# Substitutions in an antibody Fv against an Archangium response regulator

The target is a response regulator transcription factor from Archangium, possibly a single domain of it. The site addressed by the antibody Fv is mostly helical.

Target sequence: MPIARLAREAGLTPREASILDALSRGRSHKEVATELGVAYFTVTTHVRNLFLKLGVNNRIDALNAVRRARPQAEVGL

Starting Fv: VH: EVQLVESGGGLVQPGGSLRLSCAASGFTFSKYAMHWVRQAPGKGLEWVAYIDAGIGETDYADSVKGRFTISADTSKNTAYLQMNSLRAEDTAVYYCSRMEQDPDDNFYLDYWGQGTLVTVSS VL: DIQMTQSPSSLSASVGDRVTITCRASQAILKLLAWYQQKPGKAPKLLIYAISNLQSGVPSRFSGSGSGTDFTLTISSLQPEDFATYYCQSSQEYVTFGQGTKVEIK

Backbone model:
């Protein structure tokens, strides 16, 4: 299941979801900024916002939070 | 009102250590990135380090990496800069500053402390 | 990393003069450009953020403009309290300051 989709279903914005998805692949904040073509502090600000929305303070807990909010799995076909 | 107060500066010999403090009031510390900026006598401003306590993020200028450590105590609304292996070129006034972000993802240092002087001299 | 180069490094001007300070980035920056004023013995004070947005309490004689790599701070009619050093700052990649421009009384 794509993390970006789970994040959107958990109420994160499209940008927050893209960032969380990149973090799930082991990207640093700097690597995310390069990949998305945005300023470094744009990435860290979106991370802070998504952590606040999810009530967490680290990426592992953020990923677990969107997985726990997951509705029934998307149809495979 | 927003206030930032630096302390802990002083005279130290090369190779020594100091810990600077930045006590914040009037805002929730962990909702902002906090920065240290220094200024050597007669010179310009040089960024040193930042901390975002809300996400556990820190980084450092190359000139201090490995020697300086930034940390925070959110219960005291205070940032710290531990400076080890001090050199003459570290002599400066050290300011802490808050980085504001507006809704359009602009970033700027809107509040500054008064600064604390660190002198590294034999 | 982004380097910020200011010019001139210093200038002399009279009260009432129009003063222009330039700042050049080593690569394009979006709107992540700020200007600060610093008087001797004082902390820097934010004047302008996002190229042209005037910080609250800053006199309207200050203005900022530019795009891409070239940015300008203008003081339309220099006042005695404006003799200070001015810094540009990028937050595109971390925080980077220009070398400063000292504005002195002629």
């Amino acid at each position: 299941m794509p993390i970006a989709r789970l994040a959107r279903e958990a109420g994160l914005t499209p940008r927050e979801a893209s960032i969380l998805d990149a973090l799930s692949r082991g990207r640093s904040h700097k690597e995310v900024a390069t990949e998305l073509g945005v300023a470094y502090f744009t990435v860290t600000t979106h991370v802070r916002n998504l952590f606040l929305k999810l009530g967490v303070n680290n990426r592992i807990d953020a990923l677990n939070a969107v997985r726990r909010a997951r509705p029934q799995a998307e149809v495979g076909l | 009102e927003v206030q930032l107060v630096e302390s802990g500066g002083g005279l130290v010999q090369p190779g020594g250590s100091l810990r600077l403090s930045c006590a914040a009031s009037g805002f929730t510390f962990s909702k902002y990135a906090m920065h240290w900026v220094r200024q050597a006598p007669g010179k310009g401003l040089e960024w040193v380090a930042y901390i975002d306590a809300g996400i556990g993020e820190t980084d450092y200028a190359d000139s201090v990496k490995g020697r300086f450590t930034i940390s925070a105590d959110t219960s005291k609304n205070t940032a710290y800069l531990q400076m080890n292996s001090l050199r003459a070129e570290d002599t400066a006034v050290y300011y802490c500053s808050r980085m504001e972000q507006d809704p359009d993802d602009n970033f700027y240092l809107d509040y500054w402390g008064q600064g604390t002087l660190v002198t590294v001299s034999s | 990393d982004i380097q910020m180069t200011q010019s001139p490094s210093s200038l002399s001007a009279s009260v009432g003069d129009r003063v222009t300070i330039t700042c050049r980035a080593s690569q394009a920056i979006l709107k992540l450009l700020a200007w600060y004023q610093q008087k001797p013995g004082k902390a820097p004070k934010l004047l302008i953020y996002a190229i042209s947005n005037l910080q609250s309490g800053v006199p309207s004689r200050f203005s900022g403009s530019g795009s891409g790599t070239d940015f300008t701070l203008t003081i339309s009619s220099l006042q005695p309290e404006d003799f200070a050093t001015y810094y540009c700052q990028s937050s595109q990649e971390y925080v980077t300051f220009g070398q400063g421009t000292k504005v002195e009384i002629k």

Numbering is sequential along each chain, with antibody residues marked heavy or light. All structures and outcomes here are computed predictions, plausible but unconfirmed by measurement.

The site presents the aromatic pair Tyr40 and Phe41, threonines at 42, 44 and 45, nonpolar Val47 and Phe51, and positively charged Lys30 and Arg48. Each candidate is made from, and compared with, the best design so far, called the incumbent.

## Candidate 1: heavy Phe107→His

Heavy Phe107, in CDR-H3, rests against target Phe41, Thr42 and Thr45. The prediction for histidine is better binding, and this candidate becomes the incumbent.

His107 still touches target Phe41 and Thr42 and now hydrogen-bonds to their backbone. Heavy Asp105 also gains a salt bridge to target Arg15 and a hydrogen bond to target His46. A ring that can both pack and hydrogen-bond probably suits this partly polar patch.

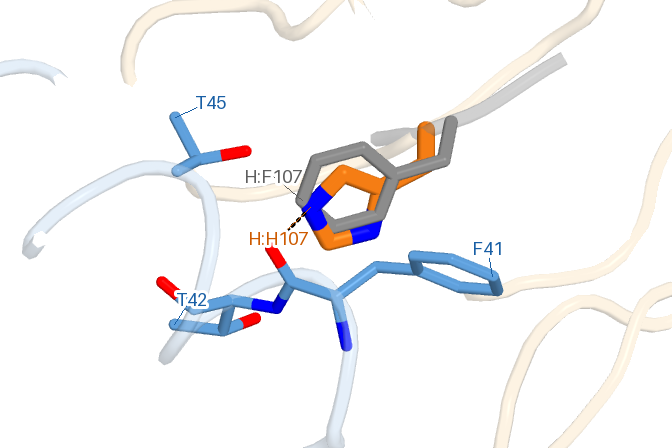
Heavy Phe107→His, with the old side chain in gray, the new in orange, and target Phe41, Thr42 and Thr45 in blue. Each close-up shows one of several predicted models, with close polar atoms joined by dashes; some don't hold up in repeat predictions, and the text doesn't count them.

## Candidate 2: heavy Asp59→Lys

Heavy Asp59, in CDR-H2, forms a salt bridge with target Lys30. The lysine variant is predicted to bind less avidly than the incumbent and is set aside.

Lys59 only grazes target Tyr40, and heavy His107 loses its bond to the target Phe41 backbone while gaining one to Thr42. Replacing an ion pair with two positive charges is the likely cost.

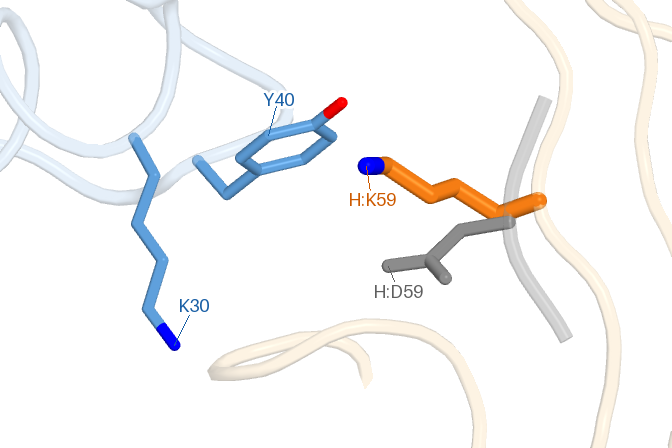
Heavy Asp59→Lys beside target Lys30 and Tyr40.

## Candidate 3: light Tyr94→Leu

In the incumbent, light Tyr94 of CDR-L3 hydrogen-bonds to target Lys30. Tighter binding is computed for leucine, which is carried forward.

Leu94 lies against target Tyr40, and heavy Lys31 picks up contact with target Leu52. Nonpolar packing on the ring may be worth more than a hydrogen bond for which water competes.

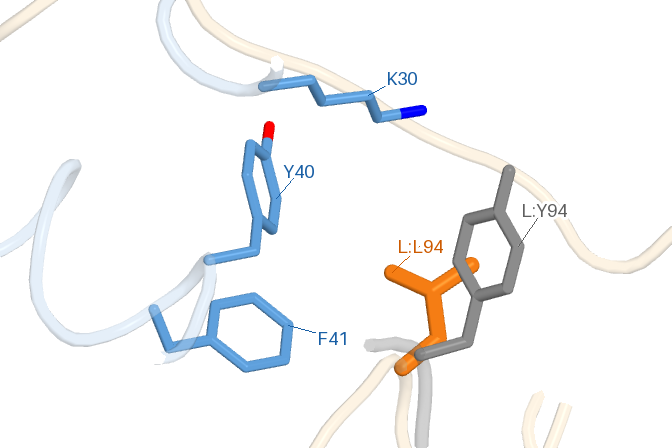
Light Tyr94→Leu with target Lys30, Tyr40 and Phe41.

## Candidate 4: heavy Tyr108→Phe/light Leu32→Asn

Heavy Tyr108, in CDR-H3, has no lasting contact with the target, while light Leu32, in CDR-L1, brushes target Ala39. For this binder, the pair is predicted to be binding-neutral, so the incumbent stays.

Both new residues remain peripheral. Light Gln92 gains contact with target Ala39 and a backbone hydrogen bond to Tyr40, perhaps offsetting packing lost by heavy Lys31 and Glu57.

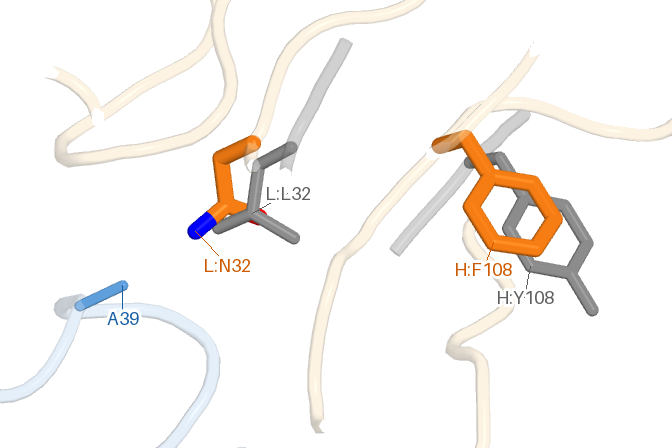
Light Leu32→Asn and heavy Tyr108→Phe, with target Ala39.

## Candidate 5: heavy Asp52→Glu/heavy Asp105→Ser

Heavy Asp52, in CDR-H2, forms a salt bridge with target Arg48. Heavy Asp105, in CDR-H3, touches target Thr42 and hydrogen-bonds to His46. This variant gives a large loss of predicted affinity and is dropped.

No reliable binding arrangement emerges, so new contacts cannot be assigned. The longer acid might disturb the salt bridge, or serine might fall short of target His46; this candidate cannot separate the two.

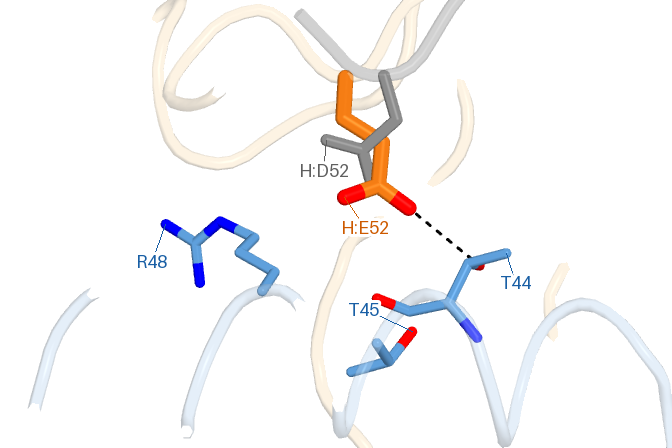
Heavy Asp52→Glu with target Thr44, Thr45 and Arg48.

## Candidate 6: heavy Asp52→Leu/heavy Asp59→Asn

These CDR-H2 aspartates pair with target Arg48 and Lys30, respectively. The prediction is far worse binding, and the incumbent stands.

The Fv cannot be placed with confidence. Both replacements are uncharged, so the loss of salt bridges is a reasonable explanation, although the share of each is unknown.

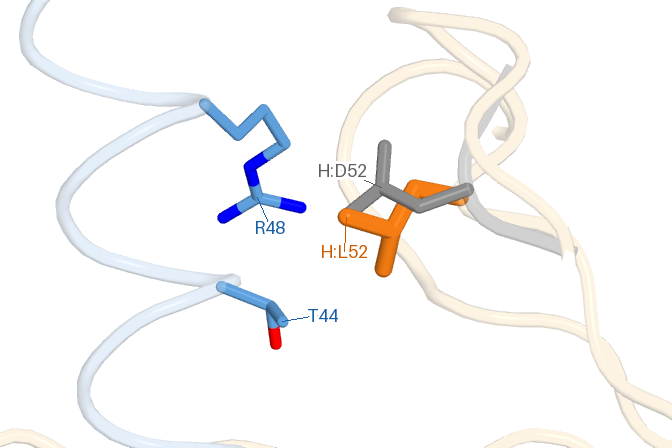
Heavy Asp52→Leu near target Thr44 and Arg48.

## Candidate 7: heavy His107→Ile

Heavy His107 contacts target Phe41, Thr42 and Thr45 and hydrogen-bonds to the Phe41 backbone. The isoleucine variant is expected to bind less avidly, so histidine is retained.

Ile107 touches only target Phe41. Its branched hydrocarbon side chain cannot hydrogen-bond and apparently covers the threonines less well than a flat ring.

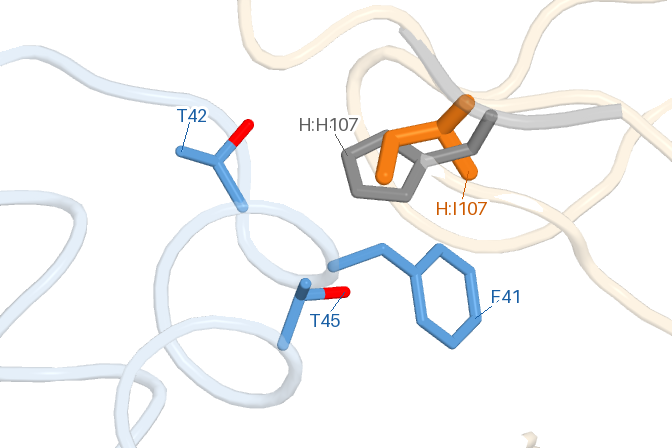
Heavy His107→Ile with target Phe41, Thr42 and Thr45.

## Candidate 8: heavy Glu57→Ser/heavy Gln101→Leu

Heavy Glu57, in CDR-H2, hydrogen-bonds to target His29 and Tyr40, and heavy Gln101, in CDR-H3, to target Thr45. Much weaker binding is computed for the pair, which is discarded.

The modelled complex is too uncertain to interpret. Serine has less reach than glutamate and leucine lacks glutamine's amide, so either could remove useful hydrogen bonds.

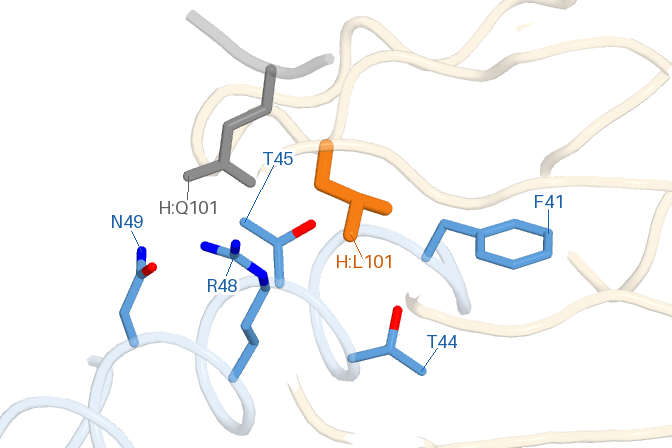
Heavy Gln101→Leu among target Phe41, Thr44, Thr45, Arg48 and Asn49.

## Candidate 9: heavy Tyr50→Ser/light Leu32→Ile

Heavy Tyr50, in CDR-H2, lies against target Tyr40 and Phe41 and hydrogen-bonds to Tyr40. Light Leu32 skims target Ala39. Together the substitutions are predicted to hinder binding, and neither is kept.

Heavy Ser50 keeps contact with target Phe41 but loses Tyr40, while light Ile32 remains marginal. Light Ser91 gains contact with target Phe41. The missing tyrosine ring is a plausible cause, though it is not tested alone.

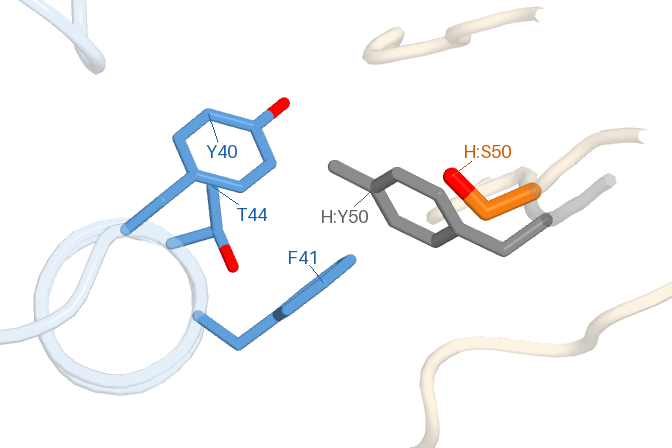
Heavy Tyr50→Ser with target Tyr40, Phe41 and Thr44.

## Candidate 10: heavy His35→Asn/heavy Ile55→Thr

Heavy His35, in CDR-H1, touches target Phe41. Heavy Ile55, in CDR-H2, spans target Thr44, Val47, Arg48 and Phe51. Predicted affinity falls sharply for this variant, leaving the incumbent in place.

Heavy Asn35 makes no stable contact, and heavy Thr55 loses target Thr44 while bringing a hydroxyl to a largely nonpolar patch. The bond from heavy Asp105 to target His46 also disappears. Poorer packing at either substituted position could contribute.

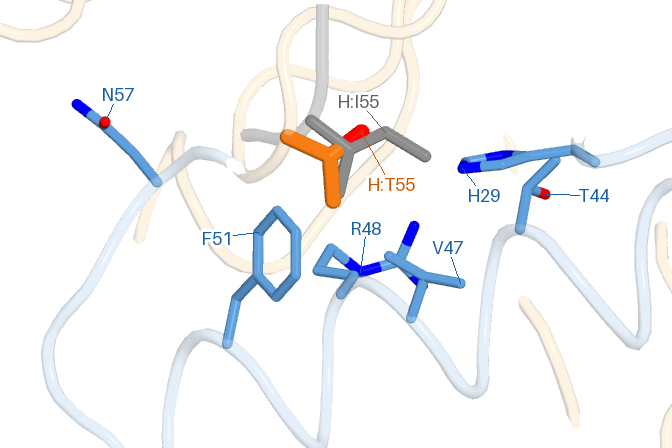
Heavy Ile55→Thr with target residues including Thr44, Val47, Arg48 and Phe51.

## Candidate 11: heavy Tyr50→Gly/heavy Gly54→Ala

Heavy Tyr50 engages the target's aromatic pair, while heavy Gly54, also in CDR-H2, lightly touches target Phe51 and Asn57. The prediction is far worse binding, and the candidate is rejected.

No dependable complex is obtained. Glycine removes the whole side chain at heavy position 50, and alanine may crowd or strain the loop at 54; either could matter.

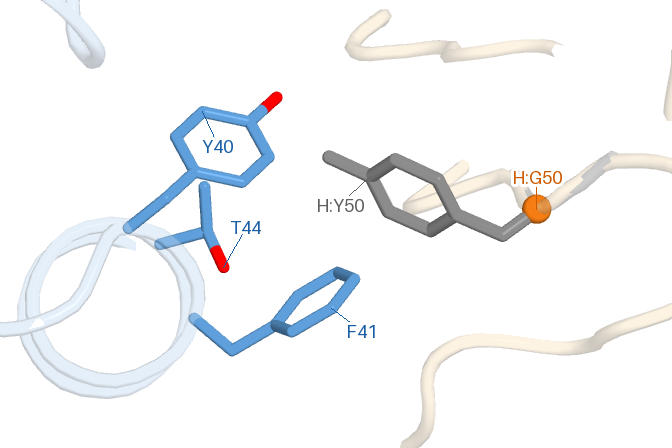
Heavy Tyr50→Gly, laid onto the incumbent's pose, with target Tyr40, Phe41 and Thr44.

## Candidate 12: heavy Asp52→Lys

Heavy Asp52 both packs against target Arg48 and pairs with its charge. The lysine variant is predicted to bind far less avidly than the incumbent and goes no further.

Its position on the target is unresolved. The likely reason for the loss is that lysine turns attraction to the arginine into repulsion.

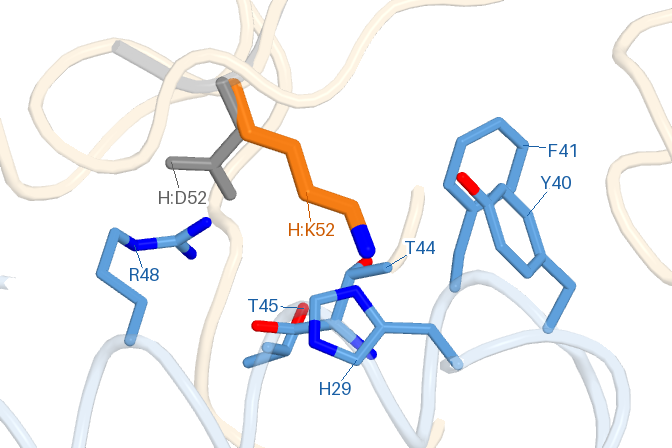
Heavy Asp52→Lys, laid onto the incumbent's pose, with target residues including Thr44, Thr45 and Arg48.

## Candidate 13: heavy Asp52→Glu

Here the acid facing target Arg48 is lengthened with no accompanying substitution. Computed binding is essentially unaltered, and aspartate stays.

Glu52 preserves the salt bridge, while heavy Tyr50 shifts its hydrogen bond from target Tyr40 to Thr44. Charge seems to matter more than length. By inference, the loss in candidate 5 stems from heavy Asp105→Ser, alone or in combination with the glutamate.

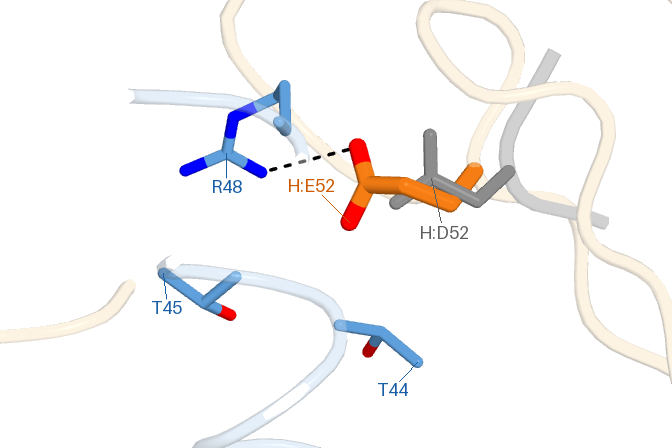
Heavy Asp52→Glu beside target Thr44, Thr45 and Arg48.

## Candidate 14: heavy Asp52→Tyr

An uncharged aromatic residue replaces the salt-bridge partner of target Arg48. For this binder, tyrosine is predicted to hinder binding, and it is not adopted.

Tyr52 rests on target Thr44 and Arg48, but the ion pair is gone, and heavy Glu57 loses its hydrogen bonds to target His29 and Tyr40. Added packing apparently cannot repay those polar losses.

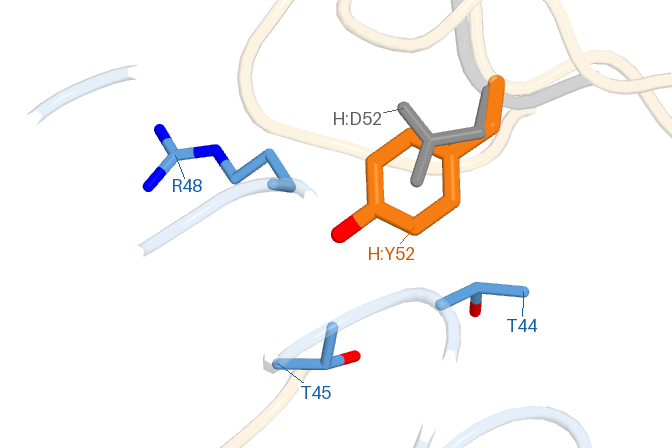
Heavy Asp52→Tyr with target Thr44, Thr45 and Arg48.

## Candidate 15: heavy His107→Phe

This substitution restores the starting residue where histidine hydrogen-bonds to the target Phe41 backbone. The variant loses predicted affinity, so histidine remains.

Phe107 touches the same target residues, Phe41, Thr42 and Thr45, without the hydrogen bond. Together with candidates 1 and 7, this suggests that histidine's advantage lies in its polar ring.

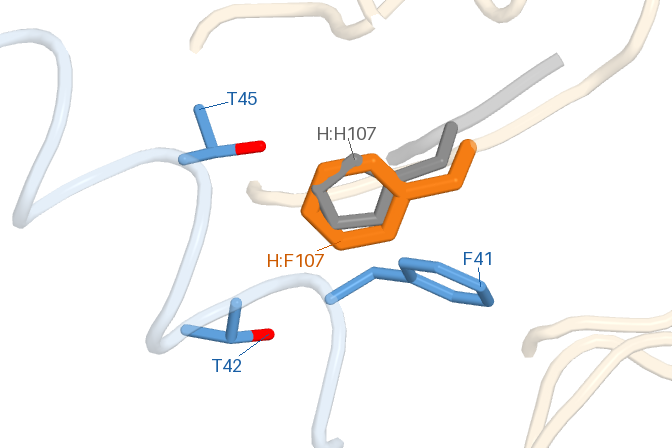
Heavy His107→Phe beside target Phe41, Thr42 and Thr45.

## Candidate 16: heavy Ser30→Ala/heavy Tyr50→Gln

Heavy Ser30, in CDR-H1, just reaches target Arg48, while heavy Tyr50 contacts target Tyr40 and Phe41. The prediction is far worse binding, and the incumbent is unchanged.

Heavy Ala30 stays marginal, and heavy Gln50 retains only target Phe41. Heavy Asp59 now engages target Tyr40, and heavy Asp105 moves its hydrogen bond from target His46 to Thr42. Suspicion again falls on the lost tyrosine, although its effect is not isolated.

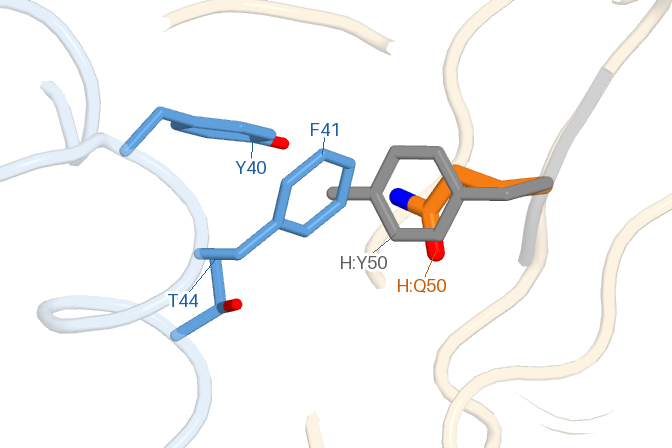
Heavy Tyr50→Gln with target Tyr40, Phe41 and Thr44.

## Candidate 17: heavy Tyr108→Phe/light Leu30→Gly

Neither heavy Tyr108, in CDR-H3, nor light Leu30, in CDR-L1, touches the target consistently. The variant is expected to bind more avidly than the incumbent and replaces it.

The new residues also lack stable target contacts, so contacts do not explain the gain. Heavy Tyr108→Phe was part of a neutral pair in candidate 4, which hints at an effect of glycine on loop shape, but neither substitution is tested alone.

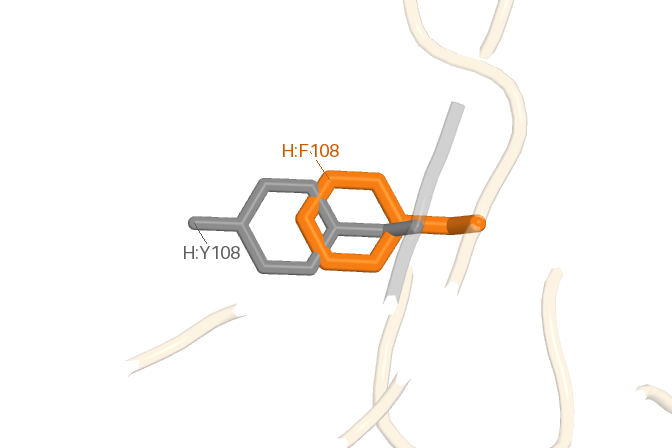
Heavy Tyr108→Phe, with no target residue near enough to be drawn.

## The final design and what the target favors

Candidate 17 is the best design overall, carrying heavy Phe107→His/heavy Tyr108→Phe/light Leu30→Gly/light Tyr94→Leu. It is predicted to bind far better than the starting Fv, with moderate confidence in the modelled interface.

Final Fv: VH: EVQLVESGGGLVQPGGSLRLSCAASGFTFSKYAMHWVRQAPGKGLEWVAYIDAGIGETDYADSVKGRFTISADTSKNTAYLQMNSLRAEDTAVYYCSRMEQDPDDNHFLDYWGQGTLVTVSS VL: DIQMTQSPSSLSASVGDRVTITCRASQAIGKLLAWYQQKPGKAPKLLIYAISNLQSGVPSRFSGSGSGTDFTLTISSLQPEDFATYYCQSSQELVTFGQGTKVEIK

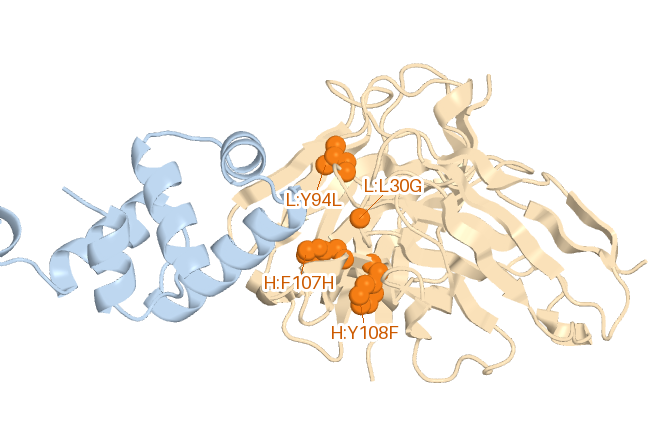
The final complex, with the target in pale blue, the Fv in pale orange, and side chains that differ from the start as orange spheres.

The predictions favor acids opposite the target's positive charges: aspartate or glutamate at heavy 52 for Arg48, and aspartate at heavy 59 for Lys30. They also favor enclosing target Tyr40 and Phe41 with aromatic and nonpolar side chains, notably heavy Tyr50 and light Leu94, alongside heavy His35 and Met99. At heavy 107, the preference is for a polar ring that can hydrogen-bond to the target backbone.

Paired substitutions give less direct support for keeping heavy Ile55 against target Val47 and Phe51, and heavy Glu57, Gln101 and Asp105 as hydrogen-bond partners for target His29, Thr45 and His46, respectively. The same caution applies to heavy Tyr50 and His35. The predictions argue against reversing or removing the CDR-H2 negative charges, trimming the heavy-chain rings around the aromatic pair, and exchanging the CDR-H3 hydrogen-bonding groups at the interface for plain hydrocarbon.